# Designing an antibody Fv against an insertion sequence transposase

The target is the transposase for an insertion sequence element, or possibly one domain of it: MEYKSTRHAKYLCNYHFVWIPKYRRKVLTGEIAEYTKEVLRTIAEELGCEVLALEVMPDHIHLFVNCPPRYAPSYLANYFKGKSARLILKKFPELKKATNGKLWTRSYFVSTSGNISSETIKKYIEEQWVKEGEED

The starting Fv, numbered sequentially along each chain, is: VH: QVQLQESGPGLVKPSETLSLTCTVSGGSISSYHWSWIRQPPGKGLEWIGYINYKGSAEYNPSLKSRVTISVDTSKKQFSLKLSSVTAADTAVYYCARSGDGLKADAFEIWGQGTMVTVSS VL: QSALTQPASVSGSPGQSITISCTGTSSDVVGLAFLSWYQQHPGKAPKFMIYDVSKRPSGVSNRFSGSKSGNTASLTISGLQAEDEADYYCSSAVDDTTLAFGGGTKLTVL

Folding the sequences together gives this model.
């Protein structure tokens, strides 16, 4: 069924998502990084999202996606993180020791802004580092 | 094309170790995830555990203390050992192959199953 | 451990559509991630029917479809036939490293 409302039916939502491996481990390198990119692009396709940019750094993910408006940001974040964690840990079980069985932290950063400063992203990542230390 | 066949003793005494082998024909044992699944008579399916193509295993928490899964790539076989068995371990035991990607938790190919009875 | 609940039985008449449910105990999306369905006839190994909630492997009839709403997945069988009489199991990841089967649903074709 197609949308009838011109405003509602024609909009797709853009999101910047940032999240990190548990304990901010620098594990997203080499074949793990390449597989992570493949997995996240596959998940985006499944959701009907378009990947506008994807950056997999050793200690964080930055995913910029255009998504159908029916998905809440929290749903999208949990879907990307949960499904990717299962796939990545099953393919690279050595990561379980480095992350104590959980690939990602519970948190994520999301913004609908067209621009996000690298300083804002860095602040988020640094704040998760302190929080993870206190929880352990 | 790819076929899985379970083999091993059909009768095991209580307190002993149940030992089964799954032989893979028509394909490679590397690159896939390999599972053991069991089904007590008249009951549902229970996942026992899997071993990945790199030799690392994960187990059902309820069985973890008694189970070992291993792989022998030269023989194209993977094995199940379940220690300290009781009558509750009587079941049909299946081996199965999982895919990669979106099929990672899907059991694509199943063996025919082998009945193991725990009885004195 | 099983975290997936299925009805013990369902029934339908030839030509009708029926739906089998599979409900997780967790409300998050991961609780039903990679959900698959299996058909098992008496005395036979399970047959791979649906993966990733709604995808059909090659060779599976399009009469079988999967869907999810909230924390409940559904297998729908349209145009019910006598050979569809079997047990049906769902399976899903329950955390990052483990999975479980539902308890199974006996489908009777009347």
């Amino acid at each position: 069924m197609e949308y009838k409302s011109t405003r509602h039916a024609k909009y797709l939502c853009n999101y910047h998502f940032v999240w990190i491996p548990k304990y901010r481990r620098k594990v997203l390198t080499g074949e793990i990084a390449e597989y992570t990119k493949e997995v996240l692009r596959t998940i985006a396709e499944e959701l009907g999202c378009e990947v506008l940019a994807l950056e997999v750094m050793p200690d964080h993910i930055h995913l910029f996606v255009n998504c159908p408006p029916r998905y809440a940001p929290s749903y999208l974040a949990n879907y990307f993180k949960g499904k990717s964690a299962r796939l990545i840990l099953k393919k690279f079980p050595e990561l379980k020791k480095a992350t104590n069985g959980k690939l990602w932290t519970r948190s994520y950063f999301v913004s609908t802004s067209g621009n996000i400063s690298s300083e804002t992203i860095k602040k988020y990542i640094e704040e998760q580092w302190v929080k993870e230390g206190e929880e352990d | 094309q790819v076929q899985l066949q379970e083999s091993g003793p059909g009768l095991v005494k209580p307190s002993e170790t149940l030992s089964l082998t799954c032989t893979v024909s028509g394909g490679s044992i590397s690159s896939y995830h390999w599972s053991w699944i069991r089904q007590p008579p008249g009951k549902g399916l229970e996942w026992i555990g899997y071993i990945n193509y790199k030799g690392s295993a994960e187990y059902n928490p309820s069985l973890k203390s008694r189970v070992t899964i291993s792989v022998d790539t030269s023989k194209k076989q993977f094995s199940l050992k379940l220690s300290s068995v009781t009558a509750a371990d009587t079941a049909v035991y299946y081996c199965a192959r999982s895919g990669d990607g979106l099929k990672a938790d899907a059991f694509e190919i199943w063996g025919q199953g082998t009945m193991v009875t725990v009885s004195s | 451990q099983s975290a997936l609940t299925q009805p013990a039985s369902v029934s339908g008449s030839p030509g009708q559509s029926i739906t089998i449910s599979c409900t997780g105990t967790s409300s998050d999306v991961v609780g039903l991630a990679f959900l698959s369905w299996y058909q098992q006839h008496p005395g036979k190994a399970p047959k791979f029917m649906i993966y990733d909630v709604s995808k059909r492997p090659s060779g599976v009839s399009n009469r079988f479809s999967g869907s999810k709403s909230g924390n409940t997945a559904s297998l729908t069988i349209s145009g019910l036939q006598a050979e569809d009489e079997a047990d049906y199991y769902c399976s899903s990841a329950v955390d990052d490293t483990t999975l479980a089967f539902g308890g199974g649903t006996k489908l009777t074709v009347l």

Every structure and binding outcome here comes from computational prediction, and none has been measured.

## Around the target's K83, R86 and K90

Is the binder weaker or stronger with VH G101R, VL F34V and VL L99M? It is predicted to be weaker, so the starting Fv remains the incumbent. VL F34 originally rests against the target's K83, R86 and L87, while VH G101 grazes Y35 and L87 and VL L99 grazes R86. Valine would probably cover less of this helical surface than phenylalanine, but the design has no reliable pose, and no single substitution can be blamed.

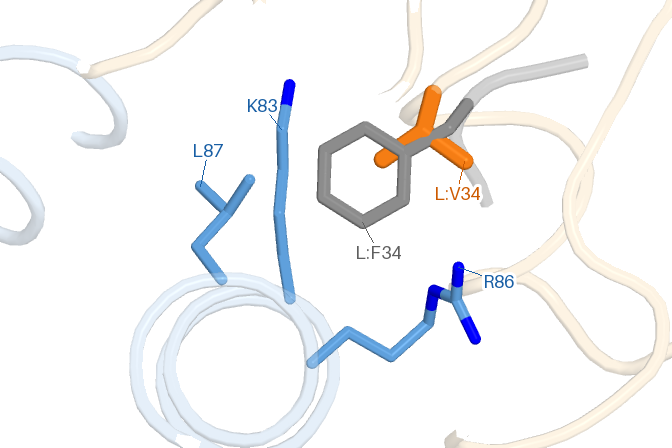
VL F34V is shown beside target K83, R86 and L87, with the old side chain gray, the new one orange and the target's residues blue. These views use one predicted model apiece and draw its polar contacts as dashes; only those that persist from model to model count as bonds in the text.

Does VH D105Q sacrifice binding strength? Yes, predicted strength falls. The aspartate forms salt bridges with both R86 and K90 of the target. Glutamine can form hydrogen bonds but carries no charge, so losing that double attraction is the likely cause, although the new pose is too uncertain to confirm it.

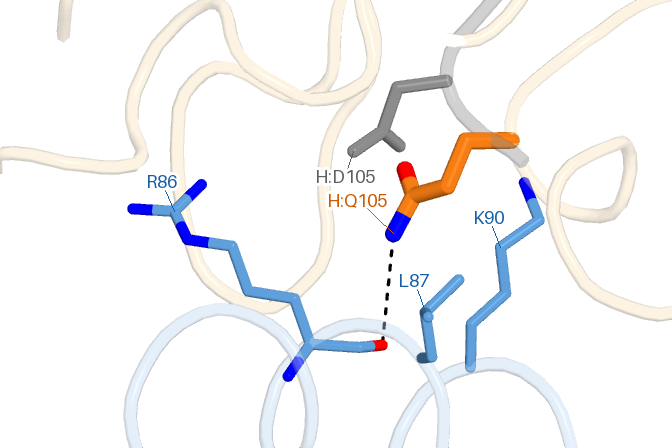
VH D105Q is shown with target R86, L87 and K90.

Is VL D52Y favourable or unfavourable for binding? Unfavourable, according to the prediction. VL D52 has mixed surroundings, forming a salt bridge with target K83 while lying near the like charge of target E46. Tyrosine would remove both attraction and repulsion and add a bulky ring. No clear pose emerges, but the result suggests that the bridge, or the small size of aspartate, outweighs the awkward neighbour.

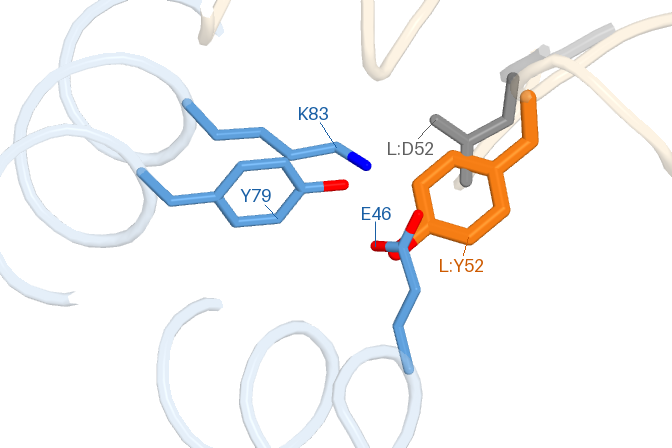
VL D52Y is overlaid on the incumbent's pose, with target E46, Y79 and K83.

## The VH loops facing Y35, K91 and P93

If VH G101L were adopted, would it be worth keeping? Yes, predicted binding improves, and this design becomes the incumbent. Glycine at this CDR-H3 position only brushes the target's Y35 and L87, whereas leucine settles against Y35, E38 and V39. The gain probably comes from burying nonpolar helical surface that glycine, with no side chain, leaves uncovered.

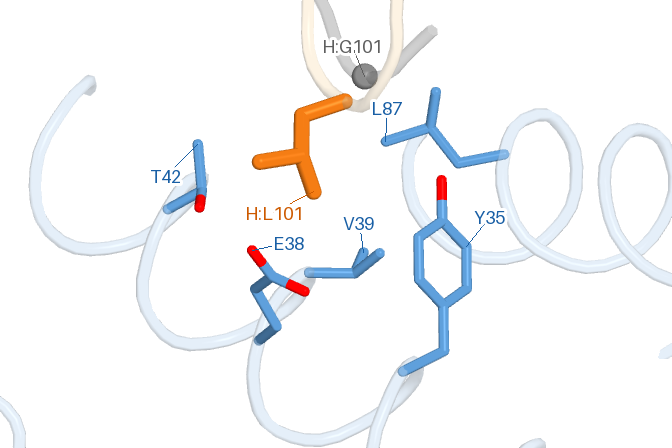
VH G101L is shown with target Y35, E38, V39, T42 and L87.

Does VH S56R make the binder weaker or stronger? Much weaker, in the prediction. This CDR-H2 serine makes only glancing contact with target P93, and the arginine design cannot be placed with confidence. A long, positive side chain may crowd this edge or be repelled by target lysines such as K96.

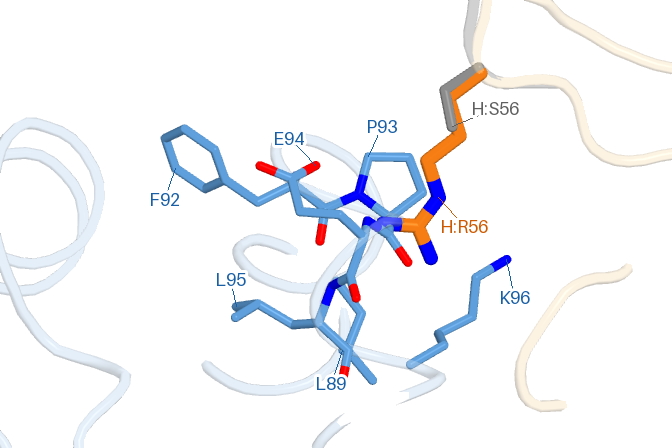
VH S56R is overlaid on the incumbent's pose, with target L89 and F92 through K96.

Does VH S31Y cost binding strength? Yes, the computed loss is large. In CDR-H1, the serine just reaches target K91, and with tyrosine there is no dependable pose. The ring may lack room, but so slight an original contact does not explain so large a decline.

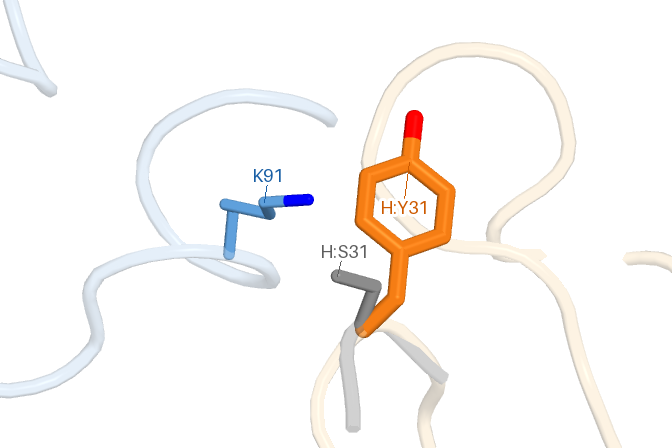
VH S31Y is overlaid on the incumbent's pose near target K91.

Is VH L101M favourable or unfavourable? It is predicted to be strongly unfavourable, so leucine stays. Leucine fits against target Y35, E38 and V39, while the methionine design finds no convincing placement. Both side chains are hydrophobic, which suggests that shape matters too: compact, branched leucine may suit this patch better than a longer, more flexible chain.

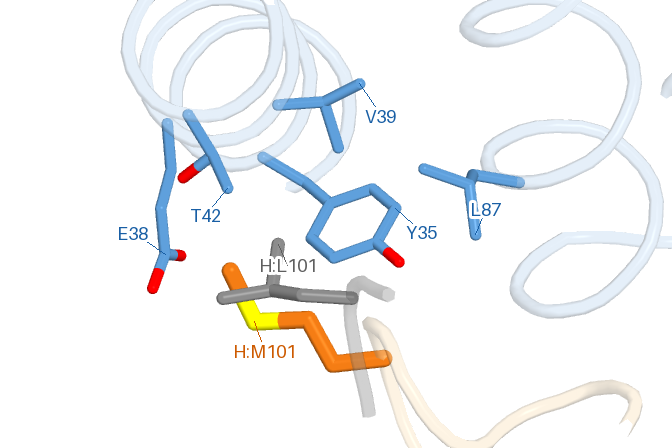
VH L101M is shown with target Y35, E38, V39, T42 and L87.

## CDR-H3 and CDR-L3 along the basic helix

Would VH A104Y, VL A93E and VL T98Q be worth keeping together? No, modelled binding declines sharply. In the incumbent, VH A104 makes a backbone hydrogen bond to target K90, VL A93 skims target R86, and VL T98 has no consistent partner. Tyrosine might crowd the loop away from K90, but with three substitutions and an unresolved pose, the cause remains open.

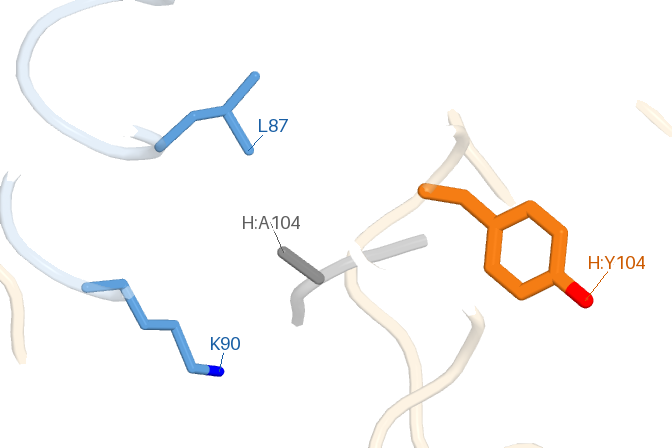
VH A104Y is overlaid on the incumbent's pose, with target L87 and K90.

Is binding weaker or stronger with VH D105R and VL A93Y? It is expected to be far weaker. Arginine puts a positive charge where aspartate pairs with the target's positive R86 and K90, and tyrosine adds a large ring where alanine lightly meets R86. Repulsion and crowding are both plausible, and the first agrees with the result for VH D105Q, but no trustworthy pose shows either.

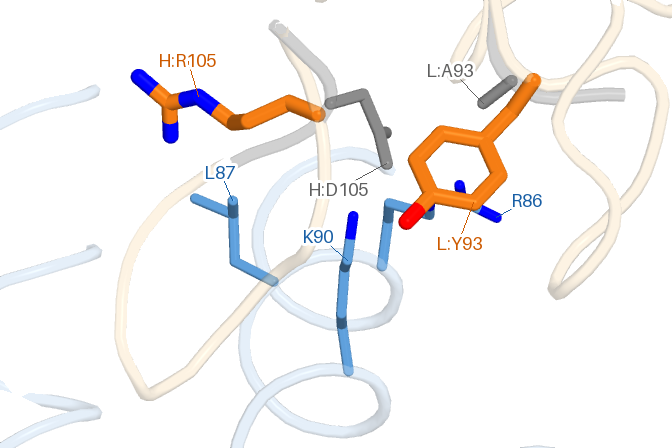
VH D105R and VL A93Y are overlaid on the incumbent's pose, with target R86, L87 and K90.

Do VH S98E and VL A93V sacrifice binding strength? No, predicted strength improves greatly, and both join VH G101L in the incumbent. Where VH S98 hardly reaches target K90, the longer, negative glutamate forms a salt bridge. VL V93 turns a marginal contact with target R86 into real packing. Two backbone hydrogen bonds disappear, from VH A104 to target K90 and from VL D95 to target R86. The new contacts apparently more than compensate, though their shares cannot be separated.

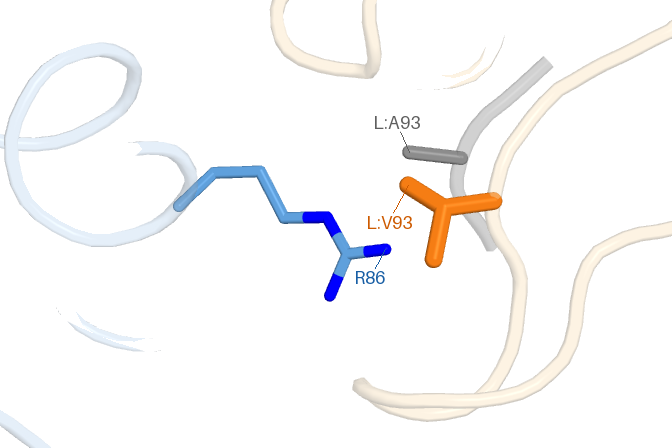
VL A93V is shown beside target R86.

Are VH N52D, VH E108D and VL D96S favourable or unfavourable as a set? Favourable, by the prediction, and all three enter the incumbent. VH position 52 shifts its faint contact from target P93 to K91, VH position 108 has no lasting contact before or after, and VL position 96 keeps its backbone hydrogen bond to target R86. Elsewhere, the unchanged VH D100 gains a salt bridge with target K91. The benefit may therefore be indirect, perhaps through a small loop adjustment.

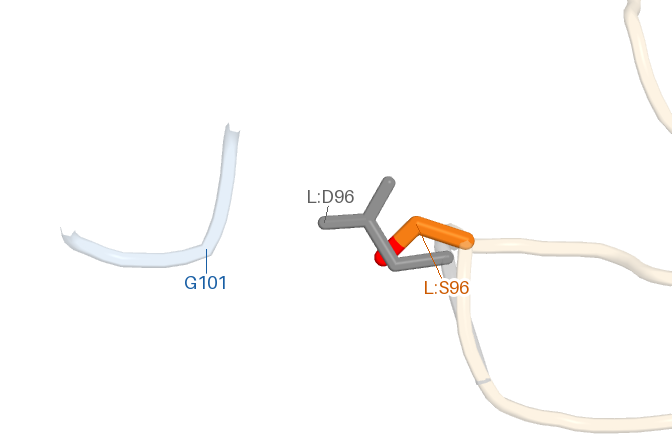
VL D96S is shown with the target's G101.

## CDR-L1 and the packing contacts of VH

If VL A33E, F34W and V93Q were adopted, would they be worth keeping? No, predicted binding drops steeply. In the incumbent, VL A33 grazes target K83, VL F34 covers K83, R86 and L87, and VL V93 leans on R86. Enlarging the ring while adding longer polar side chains nearby may spoil a close fit, although the pose is too doubtful to tell.

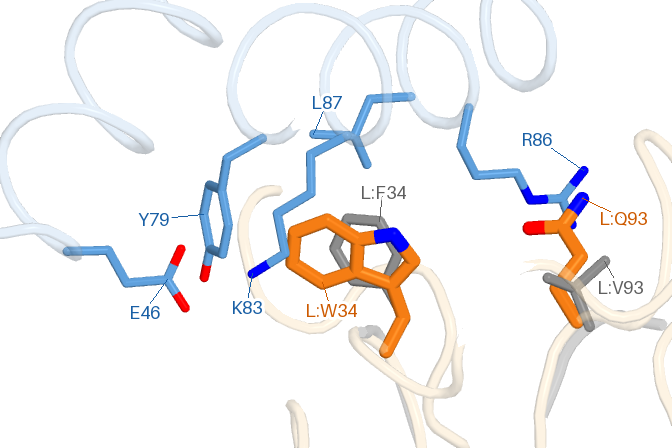
VL F34W and V93Q are overlaid on the incumbent's pose, with target E46, Y79, K83, R86 and L87.

Is the binder weaker or stronger with VH L102V and A104I? Weaker, as modelled. VH L102 lies against target T42 and E46, but the shorter valine only skims T42. VH I104 extends alanine's light touch on target L87 into packing against R86, L87 and K90. Meanwhile, VH D100 loses its hydrogen bond to target Y35 and its salt bridge with K91. Extra packing at one position seems unable to repay the losses along the loop.

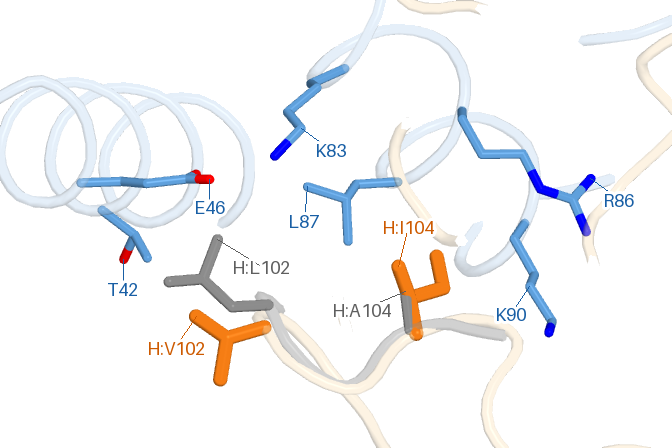
VH A104I and L102V are shown with target T42, E46, K83, R86, L87 and K90.

Do VH Y50I and VL F34E give up binding strength? Yes, a great deal in the prediction. Two aromatic rings go at once, VH Y50 from against target K90 and VL F34 from against K83, R86 and L87, and no credible pose remains. Glutamate might seem suited to basic neighbours, but lysine and arginine also have long nonpolar stems, which, together with L87, may prefer a ring. Either substitution could drive the loss.

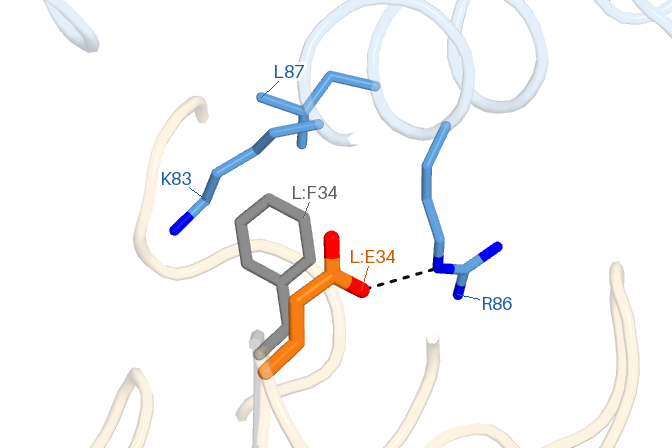
VL F34E is shown with target K83, R86 and L87.

Are VH H33G and VL V30A favourable or unfavourable? They are computed to be very unfavourable, and the incumbent stands. VH H33 rests on target K90 and hydrogen-bonds to its backbone, while VL V30 sits against target G82. Neither smaller replacement holds a stable contact, which suggests that these side chains need their reach, though their separate importance is unknown.

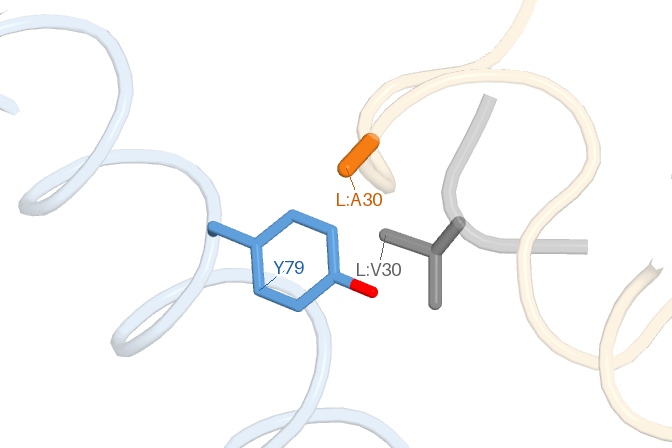
VL V30A is shown near target Y79, with the earlier binder overlaid on the new pose.

## The interface as a whole

The best design carries VH N52D, S98E, G101L and E108D with VL A93V and D96S, and is predicted to bind far better than the starting Fv: VH: QVQLQESGPGLVKPSETLSLTCTVSGGSISSYHWSWIRQPPGKGLEWIGYIDYKGSAEYNPSLKSRVTISVDTSKKQFSLKLSSVTAADTAVYYCAREGDLLKADAFDIWGQGTMVTVSS VL: QSALTQPASVSGSPGQSITISCTGTSSDVVGLAFLSWYQQHPGKAPKFMIYDVSKRPSGVSNRFSGSKSGNTASLTISGLQAEDEADYYCSSVVDSTTLAFGGGTKLTVL

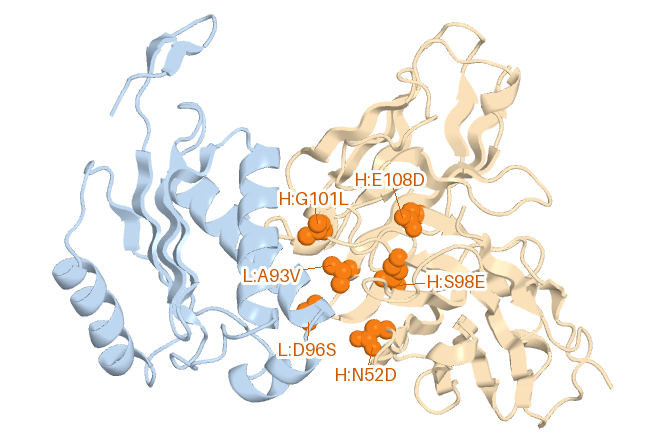
The whole final complex is shown with the target pale blue, the binder pale orange and the side chains that differ from the start as orange spheres.

The predictions favour acidic side chains placed to meet the target's basic helix: VH D105 for R86 and K90, VH E98 for K90, VH D100 for K91, and VL D52 for K83. Single substitutions support VH D105 and VL D52 most directly. Further salt bridges join VH E58 to target K96 and VL K55 to target E46.

They also favour closely fitted packing. Leucine at VH 101 covers target Y35, E38 and V39, and outperforms both glycine and methionine. Evidence from combined substitutions supports leucine at VH 102 against target T42 and E46, phenylalanine at VL 34 over K83, R86 and L87, valines at VL 30 and 93 against G82 and R86, and the rings of VH H33 and Y50 against K90.

The predictions argue against neutralising or reversing the bridging acids, trimming the packing side chains, and assuming that a light contact, as at VH 31, 56 or 104, leaves room for a bulky replacement.